The target is a lactococcin 972 family bacteriocin from Bacillus.

Target sequence: MKRTKKVVSALSLAAMLSMGGLSAYASGDEGPQSGEVNYDLHPINQVLEWAGGGWWEHWIDGIYSNYSKYEHNNRTHSTYVGTLIGSKSSGWVRPGAPAEASIKPTPTGNTAKWNTQ

Starting binder sequence: SSEAERRRREKDAIIARLQGEFERKINAILERLRRDVSPAEYERLARRIKRIADKIEASPKGVEALRLFLALADSTPSSDVDAFIDRVEGIL

The two are predicted to dock like this:
């Protein structure tokens, strides 16, 4: 006896993806999303990750640069870097274009953020 | 109708769950790579992962590739990531 799986059935998945793959459905996702790293709490200073359906690269290079780059193929998006004394935003960019921001870090209080619309 | 709305909600929920699972599996691989390989290899392999993820999302064969990706990602050590990506890409 086979139980019905809770995971997407083969028919349901095939029906969803026959309309242009997974990215066609990504634009139907629930509302805006965002994420943030606080380097005081997470001191890993170089990260490449998939976040909110996009690609997020963020790092701090000693005292020289607090950098963030966010790419999203399906949604209007932005990125932001912050310090104790200032911040920089990429502004909102169209799907497929990279969002980038950079600022000189402070000794503490450095952040990076990504956003989608 | 309420039945059409229920089906739409079920479809949206399935899509959101698949997107979340894909994201978690990608990031688990990336986190292992960051710890296990050189910075140069980390950047190289991360770019390969980005590229395959973009292909999966856009390809009409993406569902088959996604199933393989999701099934094997947790059991793929950092030393096998190139071969894992090759195998997934071979479906596409």
């Amino acid at each position: 006896m086979k139980r019905t799986k809770k995971v997407v059935s083969a028919l349901s998945l095939a029906a969803m993806l026959s309309m242009g793959g997974l990215s066609a459905y990504a634009s139907g996702d629930e509302g805006p999303q965002s994420g943030e790293v606080n380097y005081d709490l997470h001191p890993i200073n170089q990260v490449l990750e998939w976040a909110g359906g996009g690609w997020w690269e963020h790092w701090i290079d000693g005292i020289y640069s607090n950098y963030s780059k966010y790419e999203h193929n399906n949604r209007t998006h932005s990125t932001y870097v912050g310090t104790l004394i200032g911040s920089k935003s990429s502004g909102w960019v169209r799907p497929g274009a990279p969002a980038e921001a950079s600022i000189k870090p402070t000794p503490t209080g450095n952040t990076a953020k990504w956003n989608t619309q | 109708s309420s039945e059409a709305e229920r089906r739409r909600r079920e479809k949206d929920a399935i899509i959101a769950r698949l997107q979340g699972e894909f994201e978690r599996k990608i990031n688990a691989i990336l986190e292992r790579l960051r710890r296990d390989v050189s910075p140069a290899e980390y950047e190289r392999l991360a770019r390969r992962i980005k590229r395959i993820a973009d292909k999966i999302e856009a390809s009409p064969k993406g569902v088959e590739a996604l199933r393989l990706f999701l099934a094997l990602a947790d059991s793929t050590p950092s030393s096998d990531v190139d071969a894992f990506i090759d195998r997934v890409e071979g479906i596409l």

Every structure and every change in binding described here was computed, not measured.

With E23K applied to the starting design, the first parent, predicted binding was greatly reduced. In binder helix 1, E23 had rested against target W50 and A51 and hydrogen-bonded to the backbone of target G52. The lysine variant could not be placed reliably on the target. Losing that bond may have contributed, but the cause remained uncertain.

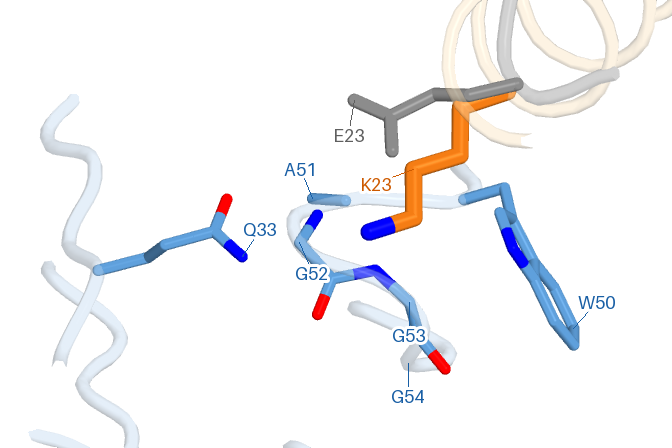
E23K overlaid on the parent's pose, with the old side chain gray, the new one orange, and target residues including W50, A51 and G52 blue. Each close-up shows one of several predicted models, with close polar atoms joined by dashes; some don't hold up in repeat predictions, and the text doesn't count them.

Compared with the parent, E23K/A46I/E57Q was predicted to bind far more weakly. In binder helix 2, A46 had touched target L48 and W55, while E57 had hydrogen-bonded through its backbone to target L22 and S23. No dependable complex emerged. Because E23K alone had been so damaging, this candidate said little about the other two edits.

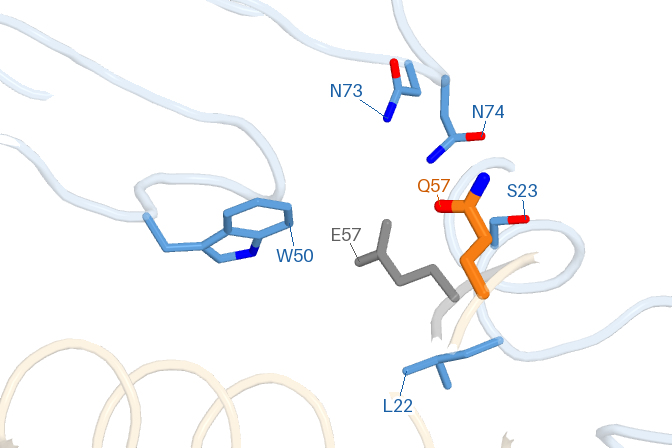
E57Q overlaid on the parent's pose, near target L22, S23, N73 and N74.

In the K50R variant, modelled recognition of the target was much poorer than in the parent. Binder K50, in helix 2, had lain against target W55. Arginine preserves the charge, but its broad, flat tip may have fitted less well beside the ring. There was no trustworthy bound structure against which to check this.

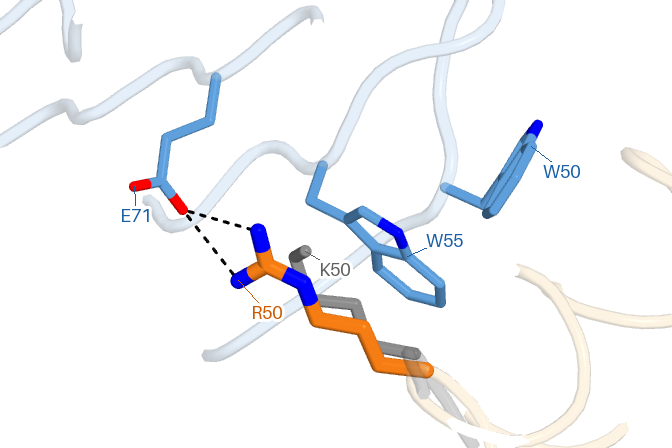
K50R beside target W50, W55 and E71.

The Q19E variant, set against the parent, was a far weaker binder in the prediction. Binder Q19, in helix 1, had contacted target A26, and the variant had no well-defined placement. Since glutamate is nearly the same shape as glutamine, the added charge or the loss of a hydrogen-bond donor was a likelier cause than size.

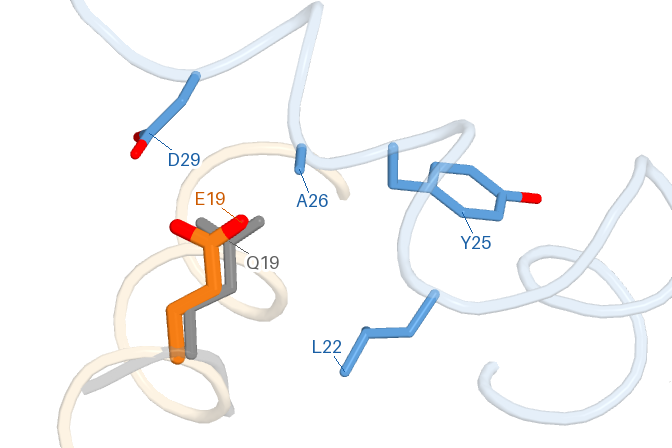
Q19E overlaid on the parent's pose, near target Y25, A26 and D29.

When the binder underwent I26T/L30K/K50L, its complex was expected to form much less readily. Binder I26 had met target W50, binder L30 had met target E49 and W55, and binder K50 had also met that W55. The edits changed the polarity around both tryptophans at once, and with no credible complex, none could be singled out.

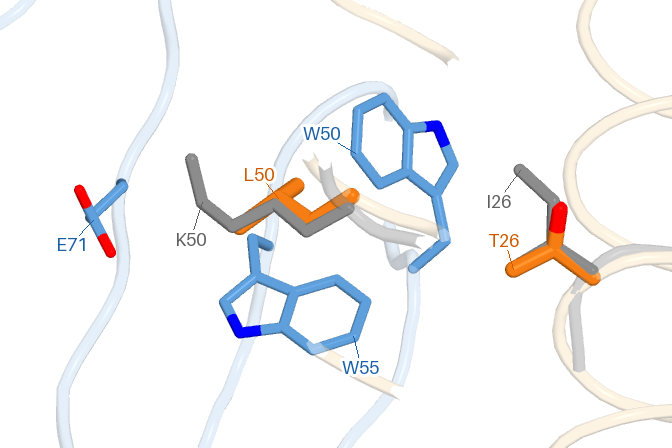
K50L and I26T overlaid on the parent's pose, near target W50, W55 and E71.

The next candidate was E23R/L30S/D54L, and its predicted affinity was roughly maintained. In a shifted pose, binder R23 lay against target W50 and W55, and binder S30 hydrogen-bonded to the backbone of target L48. D54L removed a hydrogen bond to target N73. Gains and losses may have cancelled, and the parent was retained. The tolerance of arginine here suggested that positive charge alone did not explain E23K.

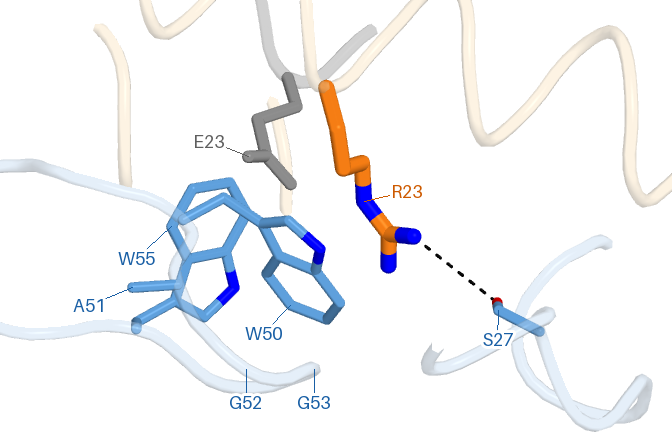
E23R with target W50, G52 and W55.

With I26G applied, predicted binding was greatly enhanced. Binder I26, in helix 1, had pressed against target W50, whereas glycine only grazed it. The binder resettled, bringing its F22 onto that tryptophan, its Y42 onto target Q46, and its E57 into a hydrogen bond with target N73. Binder E23 gave up target A51 and G52, and binder L30 left target E49. Glycine usually costs helix stability, but removing a branched side chain apparently gave the large ring room to seat better. This candidate became the parent.

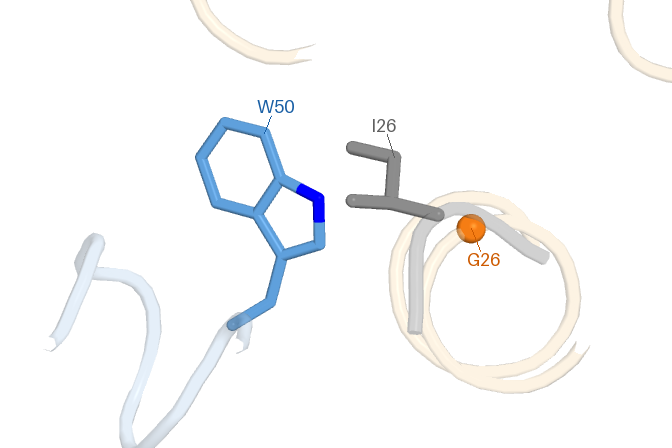
I26G beside target W50.

Against the new parent, I14L/G26A/E43L was computed to be about equivalent. Binder position 14 made no lasting contact with either side chain, and A26, like glycine, only brushed target W50. In helix 2, binder L43 covered target Q46 and L48, but the pose moved and binder Y42 lost Q46. Alanine thus seemed small enough for position 26, at least in this combination. The edits were not kept.

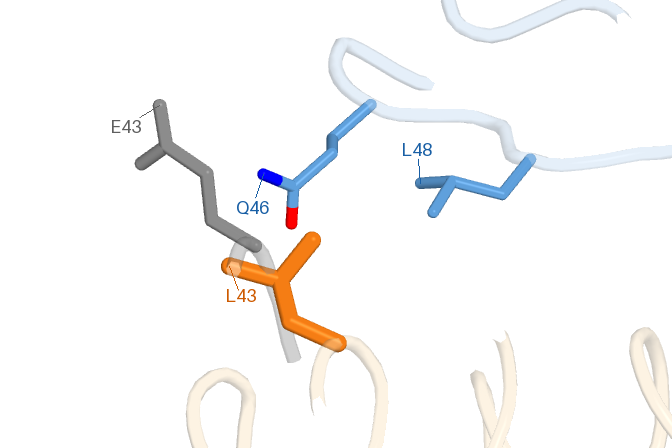
E43L with target Q46 and L48.

In the E23S/I56N/R67K variant, predicted recognition was about equal to that of the parent, which was retained. Binder S23 lost glutamate's hydrogen bond to the backbone of target G53 and scarcely reached target W50. Binder position 56 stayed marginal, and position 67 had no stable contact. As the pose shifted, binder A53 left target W50 and binder E57 left target N73. The contacts did not explain why these losses cost so little.

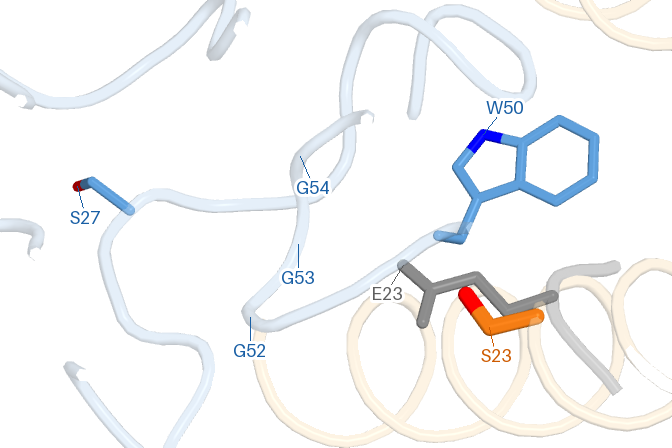
E23S near target W50, G52 and G53.

The G20P variant, set against the parent, was a stronger binder in the model. Binder G20, in helix 1, had made no consistent contact, whereas proline lay against Y25 in a target loop, and the pose adjusted. Proline often disrupts helices, but its ring pairs well with aromatic side chains, which may have outweighed that cost. G20P was carried forward with I26G.

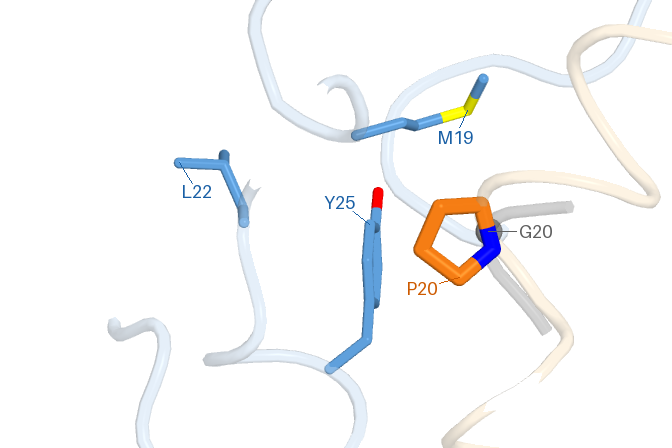
G20P near target M19, L22 and Y25, with the old binder overlaid on the new pose.

Once the binder carried R17N/N27D/R34E, its complex was predicted to form far less readily. Of these helix 1 residues, R17 had had no steady partner, N27 had touched target W50 and hydrogen-bonded to its backbone, and R34 had leaned on target I44. No reliable pose was found. Aspartate lacks asparagine's hydrogen-bond donor, and the edits together made the helix much more negative; either change could have mattered.

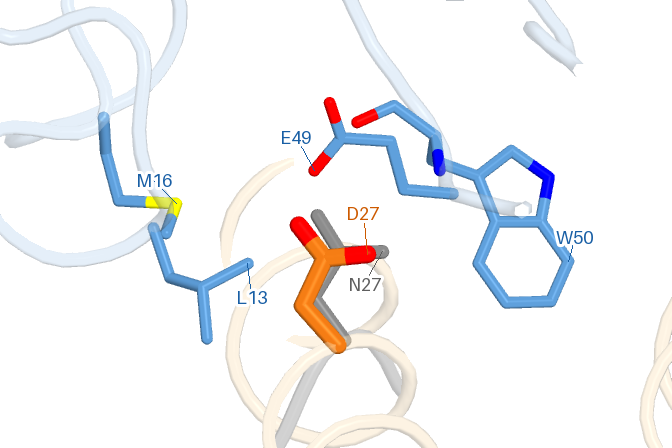
N27D overlaid on the parent's pose, near target E49 and W50.

A46L came next, and computed affinity worsened sharply. Binder A46 had sat against L48 on a target strand. Leucine reached both L48 and W55 of the target, but the binder moved. Its Y42 lost both packing and a backbone hydrogen bond with target L48, and its R47 lost a salt bridge to target E57. Although binder E23 regained target A51 and G52, the larger side chain probably wedged helix 2 out of place.

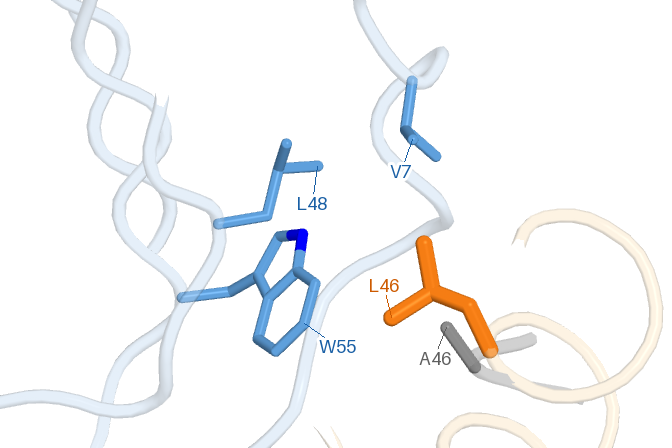
A46L with target L48 and W55, the old binder overlaid on the new pose.

With A16R applied, predicted binding was essentially maintained. Neither alanine nor arginine at this helix 1 position held a contact with the target, which probably explained the indifference. The parent was unchanged.

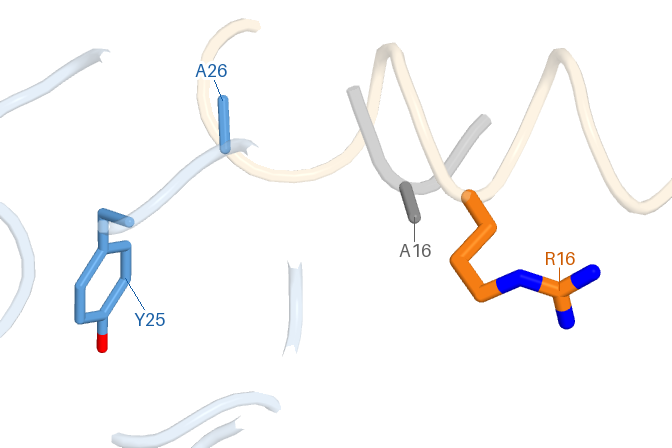
A16R with target Y25 and A26.

Relative to the parent, R34I was modelled as weaker. Binder R34 had rested on I44 in a target loop, while isoleucine met target V8 instead, in an altered pose. Arginine's long, flexible chain may have offered a reach that the shorter, branched residue lacked.

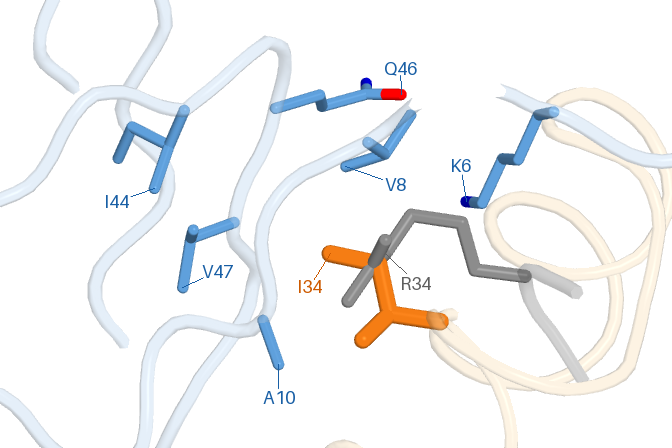
R34I with target V8, I44 and Q46.

In the E23F/N27E/Y42W variant, predicted recognition was far poorer than in the parent. Binder E23 had touched target W50, and binder N27 and Y42 had hydrogen-bonded to the backbone of target W50 and L48, respectively. The variant yielded no convincing complex. Disturbing both bonds to that strand was a plausible cause, although the edits were not tested separately.

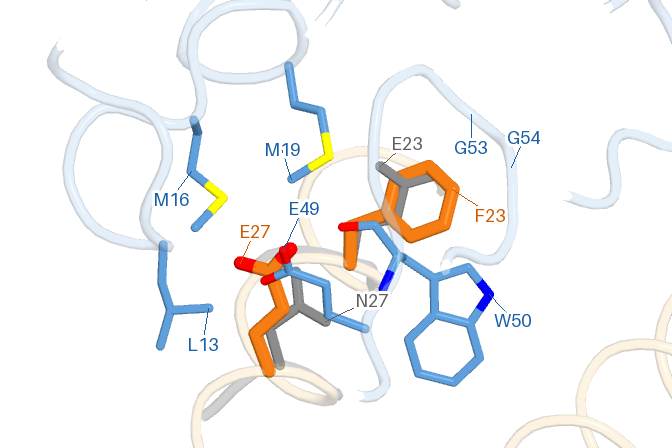
E23F and N27E overlaid on the parent's pose, near target E49, W50 and G53.

The R24M/E43R/I49L variant, set against the parent, was predicted to be a stronger binder. Binder E43 had only skimmed target Q46, whereas the longer arginine lay against it and formed a hydrogen bond. Binder L49 kept isoleucine's contact with target W50, and position 24 still had no regular partner. Binder D54 and E57 also gained hydrogen bonds to target N73 and N74, respectively. E43R made the most visible change, but no candidate isolated it. All three edits entered the parent.

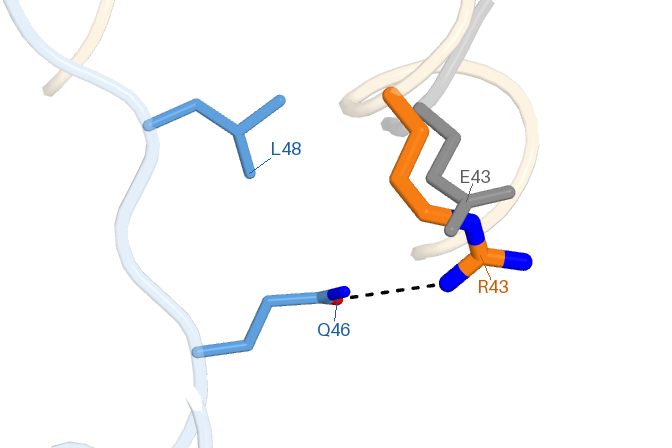
E43R beside target Q46 and L48.

When the binder underwent N27H/Y42V/A46I, its complex was expected to form much less readily. The edits replaced both binder residues that hydrogen-bonded to the backbone of target L48 and W50, and added bulk where binder A46 had faced target L48 and W55. Any of these changes could have hurt, and the placement was too uncertain to distinguish them.

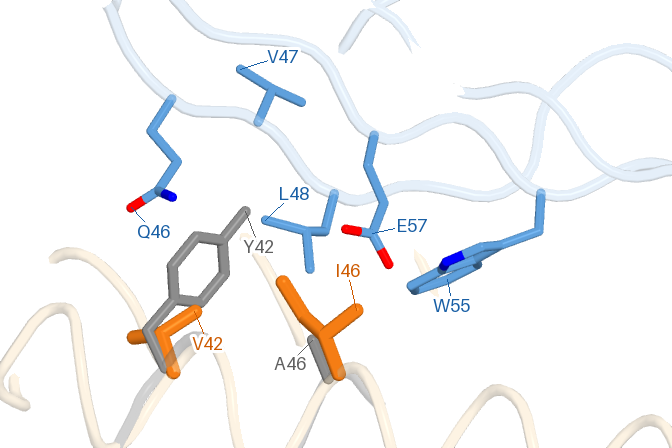
A46I and Y42V overlaid on the parent's pose, near target Q46, L48 and W55.

For A46V, predicted affinity worsened. Valine touched target L48 and W55 as alanine had, but the pose changed. Binder Y42 and R43 lost their hydrogen bonds and binder R34 left target I44, while new helix 1 contacts with target E49, G52 and G53 apparently did not compensate. Together with the larger penalty for leucine, this suggested that position 46 had little room beyond a methyl group.

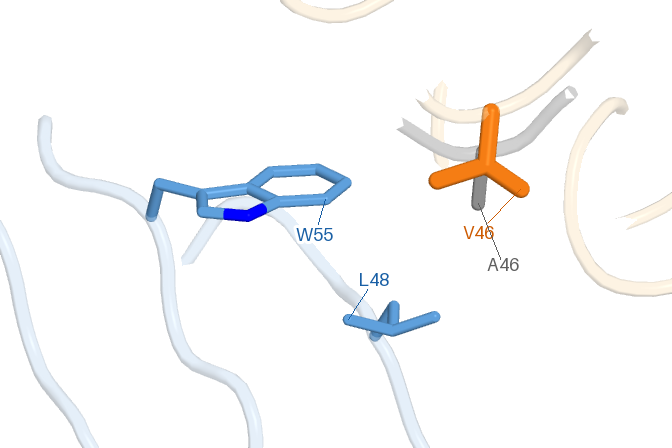
A46V with target L48 and W55.

The best design was G20P/R24M/I26G/E43R/I49L, which had a confidently modelled interface and was predicted to bind far better than the start.

Final binder sequence: SSEAERRRREKDAIIARLQPEFEMKGNAILERLRRDVSPAEYRRLARRLKRIADKIEASPKGVEALRLFLALADSTPSSDVDAFIDRVEGIL

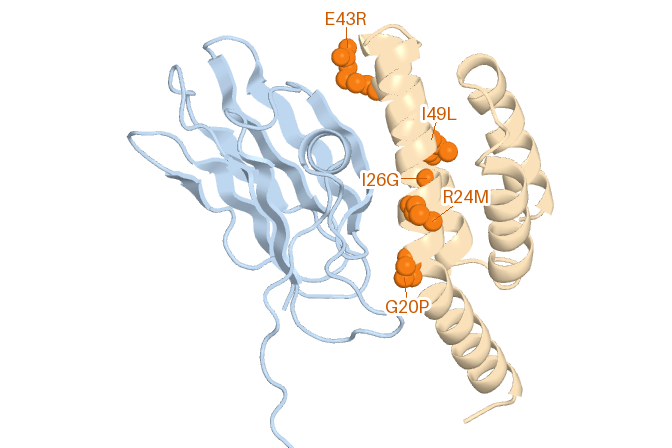
The whole final complex, with the target pale blue, the binder pale orange, and the side chains changed by G20P/R24M/I26G/E43R/I49L as orange spheres.

The predictions favor a binder whose first two helices fit closely around the target's strand residues L48, W50 and W55. Binder F22, L30, L49 and A53 supplied nonpolar surface around target W50, and binder K50 lay against target W55. Two binder positions are best kept small: glycine, or perhaps alanine, at 26, and alanine at 46. At the margins, the predictions favor proline at 20 and the long arginine at 34.

Around this core, they favor keeping the polar contacts. Binder N27 and Y42 hydrogen-bonded to the target's strand backbone, binder R43 to target Q46, and binder D54 and E57 to the target loop bearing N73 and N74. Binder R47 and K50 formed salt bridges with target E57 and E71, respectively. Binder position 16 appeared permissive.

The binder changes to avoid are added bulk at 46, a return to isoleucine at 26, and the edits Q19E, E23K, R34I and K50R, however conservative some of them look. Replacing N27 or Y42 also appears risky for predicted binding, though that evidence came only from combined edits.